The binder covers a mixed surface on a ribosomal protein S18 acetylase RimI-like enzyme from Pseudomonadota. Along a helical stretch of this target, nonpolar side chains lie among polar and charged ones. Beside it are strands bearing aromatic and aliphatic groups, and loops carrying both acids and bases.

Target sequence: MDIRATQKEDWTLLKRIRLAALQDTPTAFGVSYQMAAADSDAHWQVRAAGERTRFWLALDEGRPVGLVGAGFRDSARYELIAMWVEPAARGSGMADGLVAAVKASAIELGVDALFLEVAPENIRAVQFYRRHGFEFLDEWEPIDSHPHILAQSMRWSCK

The binder is a helical minibinder of 72 residues, which meets this surface with its second and third helices.

Starting sequence: MSREEQDEIAERFREALDKFEEEGDEETYAELSEAYIQFQAVLEEATEEGDAERFDEFADESPERMGRILFR

Co-folded model of the target and the binder:
Amino acid sequence: MDIRATQKEDWTLLKRIRLAALQDTPTAFGVSYQMAAADSDAHWQVRAAGERTRFWLALDEGRPVGLVGAGFRDSARYELIAMWVEPAARGSGMADGLVAAVKASAIELGVDALFLEVAPENIRAVQFYRRHGFEFLDEWEPIDSHPHILAQSMRWSCK
Amino acid sequence: MSREEQDEIAERFREALDKFEEEGDEETYAELSEAYIQFQAVLEEATEEGDAERFDEFADESPERMGRILFR
């Protein structure tokens, strides 16, 4: 298992894993598989360069099998986003390694905490993040394009 | 390009970003995707000219919003 941050040159790997994620778990309100597949090479290169939003890949002999991102929201909170591991690789410790990479980046940046949003009905994800030291806050946010569906914030203290 | 042209591209990107976050369809995404790349070229040029600070707030905000759009 090899987990590392993307660079601009990793754009084909980032594109491949993101398209696989969209095919497996289509988003209701974000970018569709078709939209993402049509994006230019330049767009994927900018994303892979990771200036303000960084991405990590989990690689199995060079093949991307997992993804996570992190970036600031409202220029204030550092958030874990886009966690996805292909079904065949789940339970192998790859998600654990991806979370560890994001935690390490939060410490490197000197932020006090790492945040994420999760629907509390997603029991498996909630249990996973609790094992990694995240705790719920009494903060609820509508999903941008489905304001009647709420996600609840979780927080991990870096100190 | 001129500073006025750079400012127009930045404004177009801001509007396209707001519109996609409201509407979320293929048409608004296509506009957003094109505008985003044009704005990255503007930032690169302005940085080379030592003049990028006039975009500071949006240059910090927009990659955060784009990351959430692309990976939600």

All structures and effects described here come from computation, not from experiment. Each mutant is built on the best design so far, called the baseline, and is compared with it.

## I37S

When I37S is introduced, the complex with the target is predicted to be weaker. I37, on the binder's second helix, rests against target A42 and H43, whereas the serine mutant cannot be placed reliably on the target. Serine is small and polar, and probably fails to supply the nonpolar surface this patch needs. Isoleucine stays.

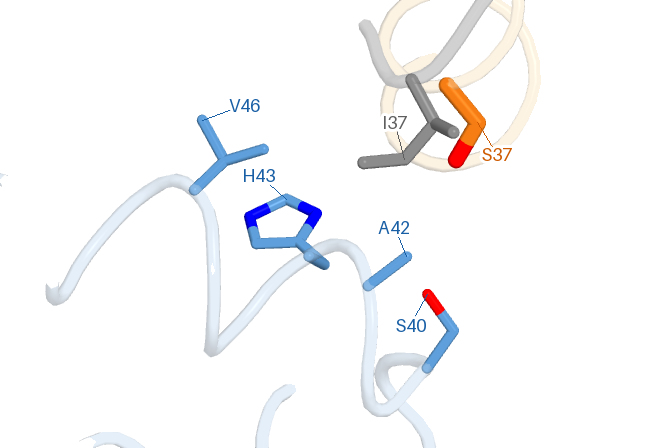
I37S laid onto the baseline pose near target A42, H43 and V46, with the old side chain gray, the new one orange and target residues blue. These views use one predicted model apiece and draw its polar contacts as dashes; the description keeps to bonds found in a majority of the models.

## Y29V

Y29V, applied to this binder, yields a looser predicted binder of the target. Y29 reaches from the second helix to lie against target V31, M35 and D39, and hydrogen-bonds to D39. The mutant has no dependable pose. Valine lacks both the broad ring and the hydroxyl, and either absence could explain the loss.

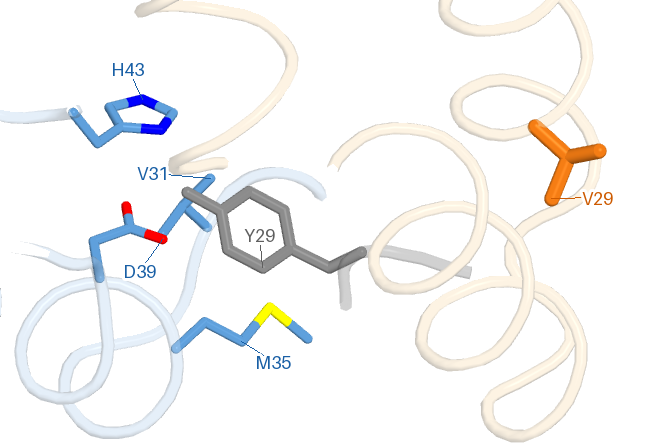
Y29V laid onto the baseline pose, with target V31, M35, D39 and H43.

## F71W

The computed binding call for F71W against the target is a gain. At the end of the third helix, F71 sits among target R18, F55, L67 and A82. Tryptophan keeps R18, F55 and A82, and exchanges L67 for R47 and I81, suggesting that its larger ring fills the site better.

Elsewhere, binder F20 meets target M35, binder R68 meets target D144, and binder R72 forms a salt bridge with target E79, while binder Y36 and Q40 leave target V46. F71W enters the baseline.

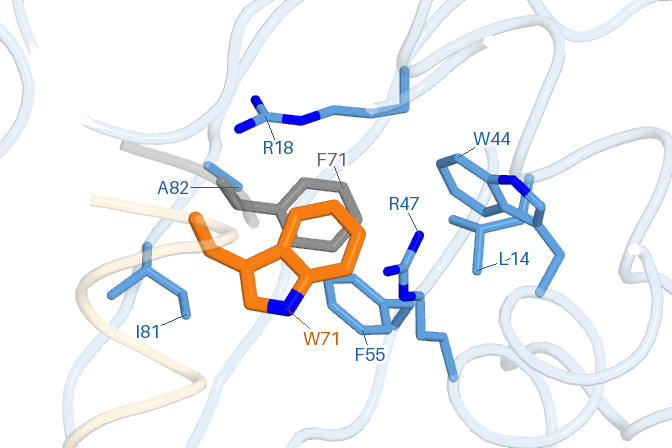
F71W among target R18, R47, F55, I81 and A82.

## Q40M

When Q40M is introduced, the predicted strength of the complex is essentially no different. In this baseline, Q40 on the second helix has no lasting partner. Methionine reaches target V46, and the pose shifts. Among other changes, binder T47 gains a hydrogen bond to target R52, while binder Y29 loses one to target R47. Gains and losses may cancel, and glutamine is retained.

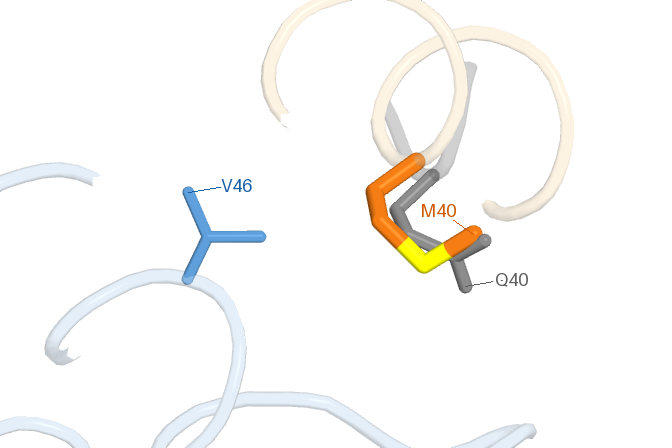
Q40M beside target V46, with the earlier binder laid onto the new pose.

## S33D

S33D yields a binder that is expected to hold the target far more loosely. S33, on the second helix, hydrogen-bonds to target D39 and H43. With aspartate there, no convincing bound arrangement emerges. The mutation would replace a hydrogen-bond donor with a negative charge beside the target's carboxylate, so repulsion is a likely cause.

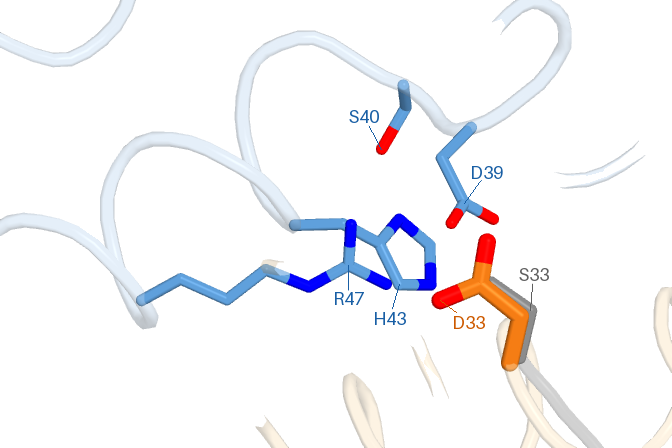
S33D laid onto the baseline pose, with target D39, S40, H43 and R47.

## I69T

For I69T, the predicted binding call is a large loss. I69, on the third helix, only grazes target G30 and V31, yet the mutant's position on the target becomes uncertain. These slight contacts do not explain the result. An effect on the binder's own conformation is possible, but is not established.

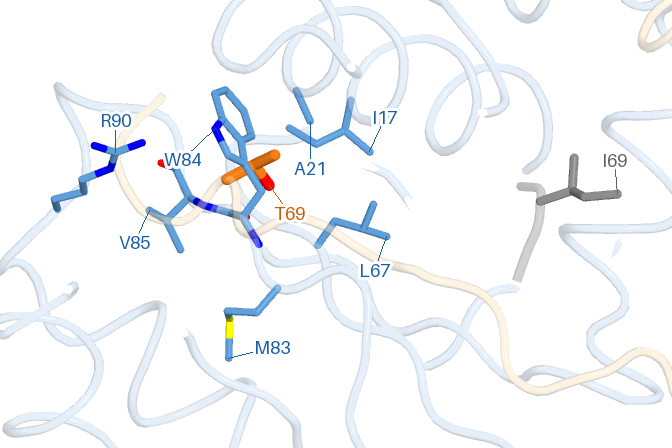
I69T laid onto the baseline pose, with target residues including I17, A21, L67 and W84.

## L70F

With L70F in place, the modelled complex is far weaker. L70, on the third helix, lies against target R47 and uses its backbone to hydrogen-bond to target R18. The mutant lacks a trustworthy pose. Phenylalanine offers the same backbone groups, so the trouble probably lies in fitting a larger, rigid ring.

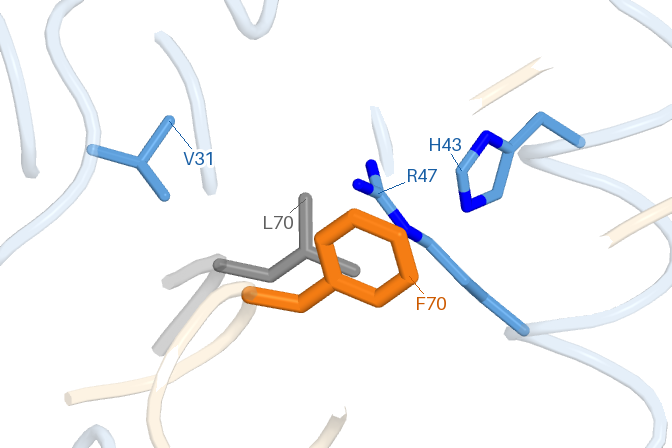
L70F with target V31, H43 and R47.

## I37V

I37V, applied to the baseline, yields a tighter predicted binder. Isoleucine here touches only target H43, whereas valine meets both A42 and H43. Binder Y36 and Q40 also regain target V46, although binder F20 leaves target M35 and binder Y29 loses its hydrogen bond to target R47.

A slightly shorter side chain may let the second helix seat more snugly. Taken with the serine result, this suggests a position that should be compact but still nonpolar. I37V joins F71W in the baseline.

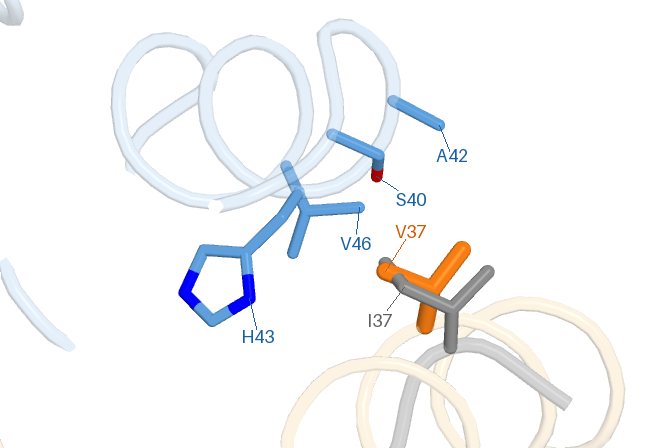
I37V with target S40, A42, H43 and V46.

## W71N

The computed call for W71N is a large loss of binding. The tryptophan lies among target R18, R47, F55, L67, I81 and A82, and asparagine replaces all this packing with a hydrogen bond to R47. The pose shifts: binder E26 moves from target M35 to P147, and binder Y29 gives up target V31 and its hydrogen bond to D39 for contact with S32. In this baseline, the ring appears to help hold the whole binder in register.

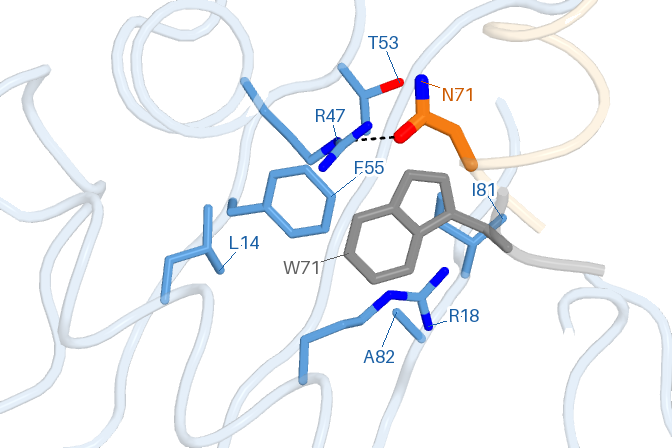
W71N among target R18, R47, F55, I81 and A82.

## E64D

When E64D is introduced, the complex is predicted to be far weaker. E64, on the third helix, lies against target R73 and forms a salt bridge with it. The mutant cannot be positioned with confidence. Aspartate preserves the charge but is shorter by a methylene group, which suggests that reach matters here.

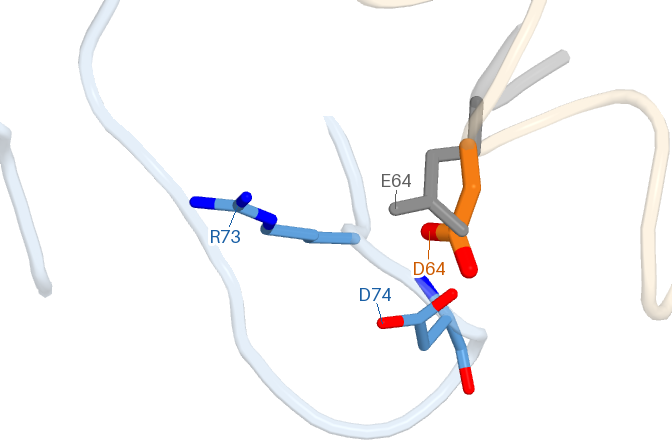
E64D laid onto the baseline pose, with target R73 and D74.

## Y29G

Y29G yields a far looser binder in the prediction. It removes the side chain that covers target V31, M35 and D39 and hydrogen-bonds to D39, and no reliable pose remains. As with valine, losing the tyrosine's contacts is the likely cause. Glycine's flexibility may also destabilize the second helix.

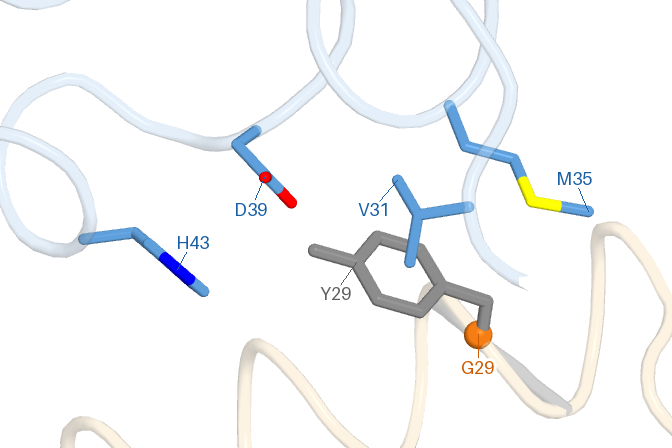
Y29G laid onto the baseline pose, with target V31, M35, D39 and H43.

## Q40K

The predicted binding call for Q40K is a large loss. Binder Q40 now rests on target V46, and the lysine mutant has no well-defined placement. Since neutral methionine is tolerated in an earlier baseline, the positive charge is the likelier problem. It would be costly to strip of water beside a valine.

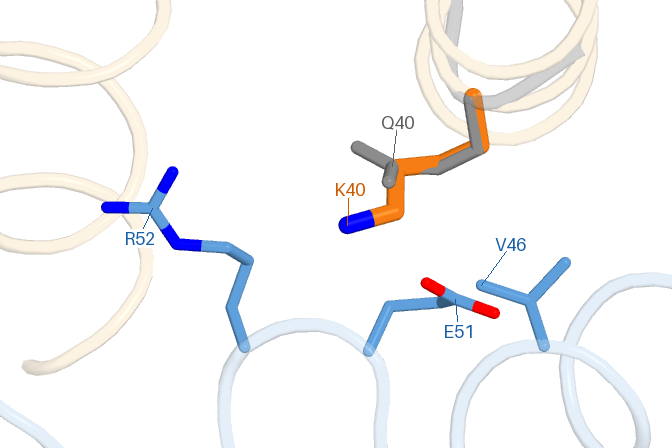
Q40K laid onto the baseline pose, with target V46, E51 and R52.

## Y36V

Once Y36V is introduced, the computed complex is much weaker. Y36 spreads from the second helix across target H43 and V46. How the mutant would sit on the target is unresolved. Valine suits the neighbouring binder position, but here it is probably too short to replace an aromatic ring.

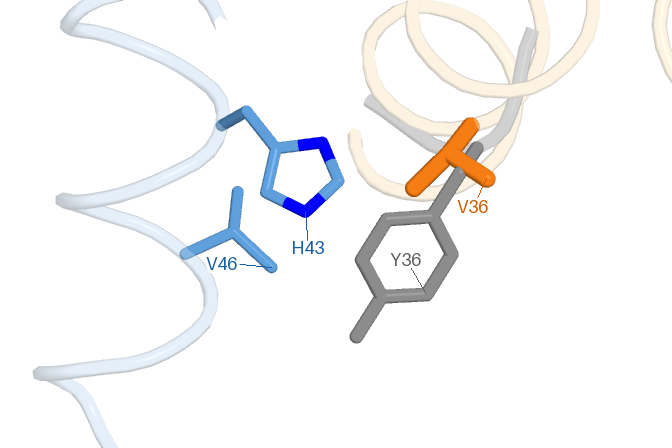
Y36V laid onto the baseline pose, with target H43 and V46.

## E26W

E26W, applied to this binder, yields far looser predicted binding. E26, at the start of the second helix, leans on target M35. Aromatic rings often pair well with methionine, yet this mutant finds no credible pose. Excess bulk or the lost charge may matter, but the original contact does not tell which.

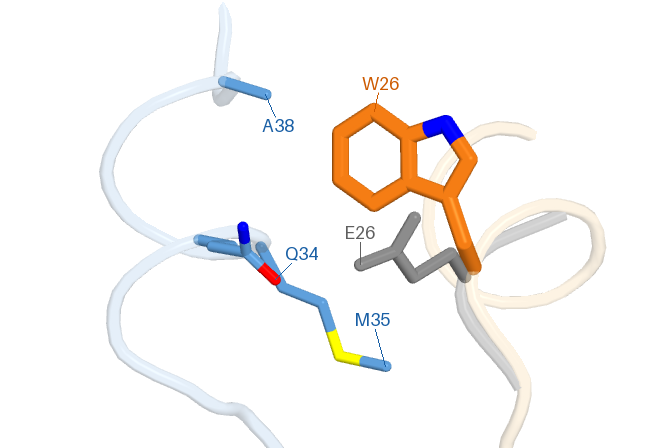
E26W laid onto the baseline pose, with target Q34, M35 and A38.

## S33H

For S33H, the computed binding call is a large loss. The serine that hydrogen-bonds to target D39 and H43 is gone, and the mutant's placement is uncertain. Histidine can form hydrogen bonds too, but needs much more room. Together with S33D, this points to a close-fitting site suited to a small, neutral hydroxyl.

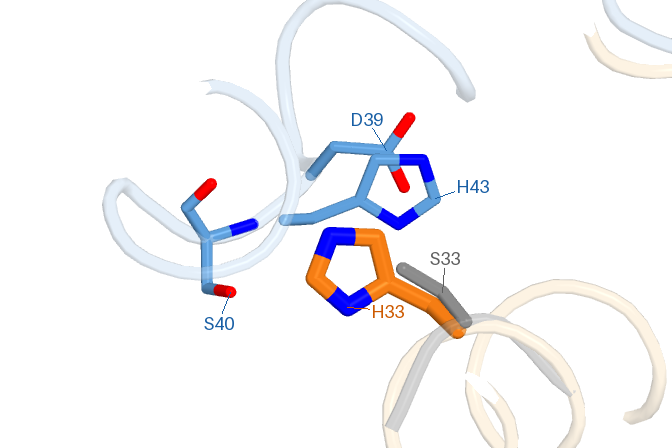
S33H laid onto the baseline pose, with target D39, S40 and H43.

## P63D

When P63D is introduced, the complex is predicted to be far tighter. P63, on the third helix, simply rests against target R52. Aspartate keeps that contact and adds a salt bridge to R52 and a hydrogen bond to target T53. Nearby, binder D60 gains contact with target R52 and binder E64 hydrogen-bonds to the backbone of target D74. Binder F20 also returns to target M35.

The gain plausibly comes from matching a carboxylate to a loop that offers positive charge and hydrogen-bond donors. P63D is carried forward with I37V and F71W.

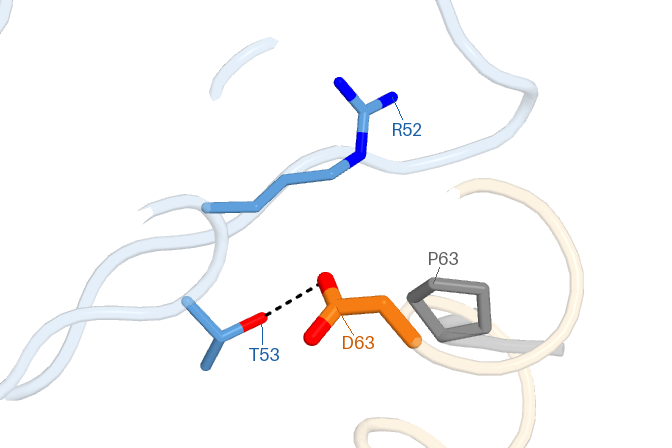
P63D with target R52 and T53.

## W71N alongside D63

W71N, applied to the new baseline, yields a binder of roughly equivalent predicted affinity. Asparagine again hydrogen-bonds to target R47 and loses R18 and A82, but this time it stays against F55 and I81. Binder Y36 gains target R47, while binder F20 leaves target M35 and binder E64 loses a hydrogen bond to target S75.

The backgrounds of the two W71N mutants differ only by P63D, so the aspartate's contacts may steady the binder enough to make the ring less critical. Tryptophan is retained.

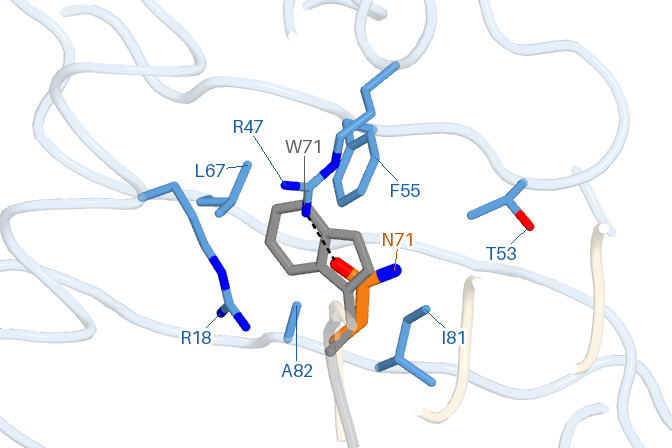
W71N with target R18, R47, F55, L67, I81 and A82.

## D25A

The predicted binding call for D25A is no appreciable change. D25 lies in the loop before the binder's second helix and only brushes target M35, while alanine makes no persistent contact. This peripheral side chain seems to contribute little, and the baseline stands.

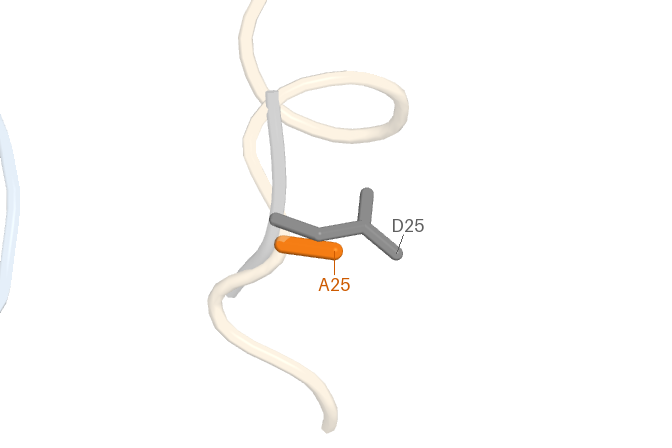
D25A, with no target residue close enough to be drawn.

## R72H

When R72H is introduced, the modelled complex is weaker. The binder's terminal R72 forms a salt bridge with target E79, though it also lies near the like charge of target R73. Histidine instead rests on target I81, while binder R68 loses target D144 and binder F20 loses target M35. The new packing and any relief of repulsion apparently fail to repay these losses. Arginine stays.

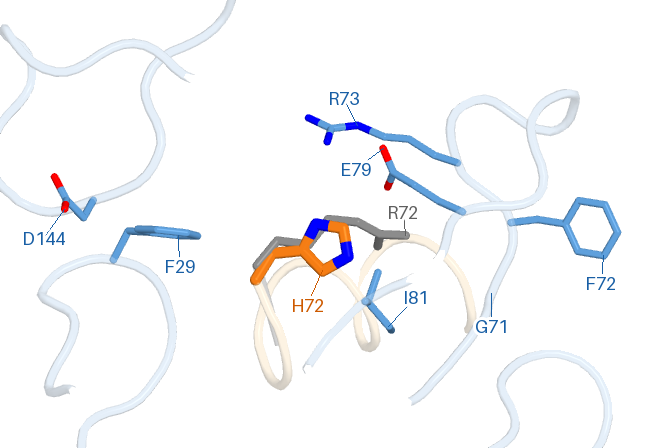
R72H with target residues including R73, E79, I81 and D144.

## What the target favors

The best design overall carries I37V, P63D and F71W. It is predicted to bind far better than the starting design, and its interface is modelled with confidence.

Final sequence: MSREEQDEIAERFREALDKFEEEGDEETYAELSEAYVQFQAVLEEATEEGDAERFDEFADESDERMGRILWR

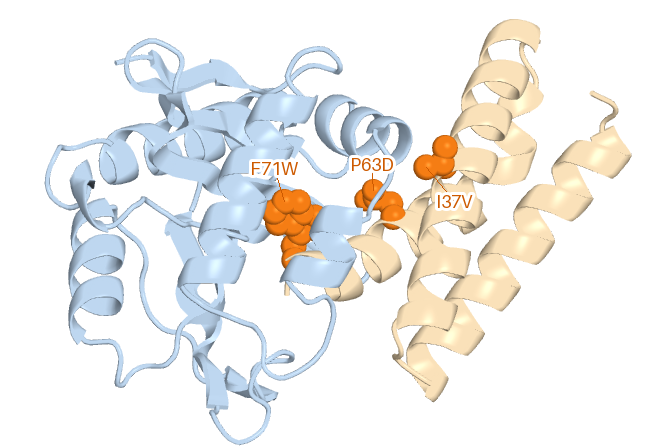
The whole final complex, with the target pale blue, the binder pale orange and the side chains that differ from the start as orange spheres.

Along the binder's second helix, the predictions favor broad rings interspersed with small side chains. Tyrosine at 29 covers target V31, M35 and D39, and tyrosine at 36 covers target H43 and V46. Serine at 33 supplies hydrogen bonds to target D39 and H43, while position 37 does best with a compact, nonpolar valine against target A42 and H43.

On the third helix, they favor aspartate at 63 facing target R52 and T53, and the longer glutamate at 64 reaching the target segment from F72 to S75. Leucine suits position 70. Tryptophan at 71 suits the site around target F55 and I81, although it matters less once binder D63 is present. A terminal arginine pairs with target E79.

The predictions argue against shrinking either interface tyrosine, enlarging S33, placing serine at 37 or lysine at 40, and shortening E64. They also disfavor bulky rings at 26 and 70, threonine at 69 and histidine at 72. Each preference is best read in its context, since a contact added at one binder position can change what is needed at another.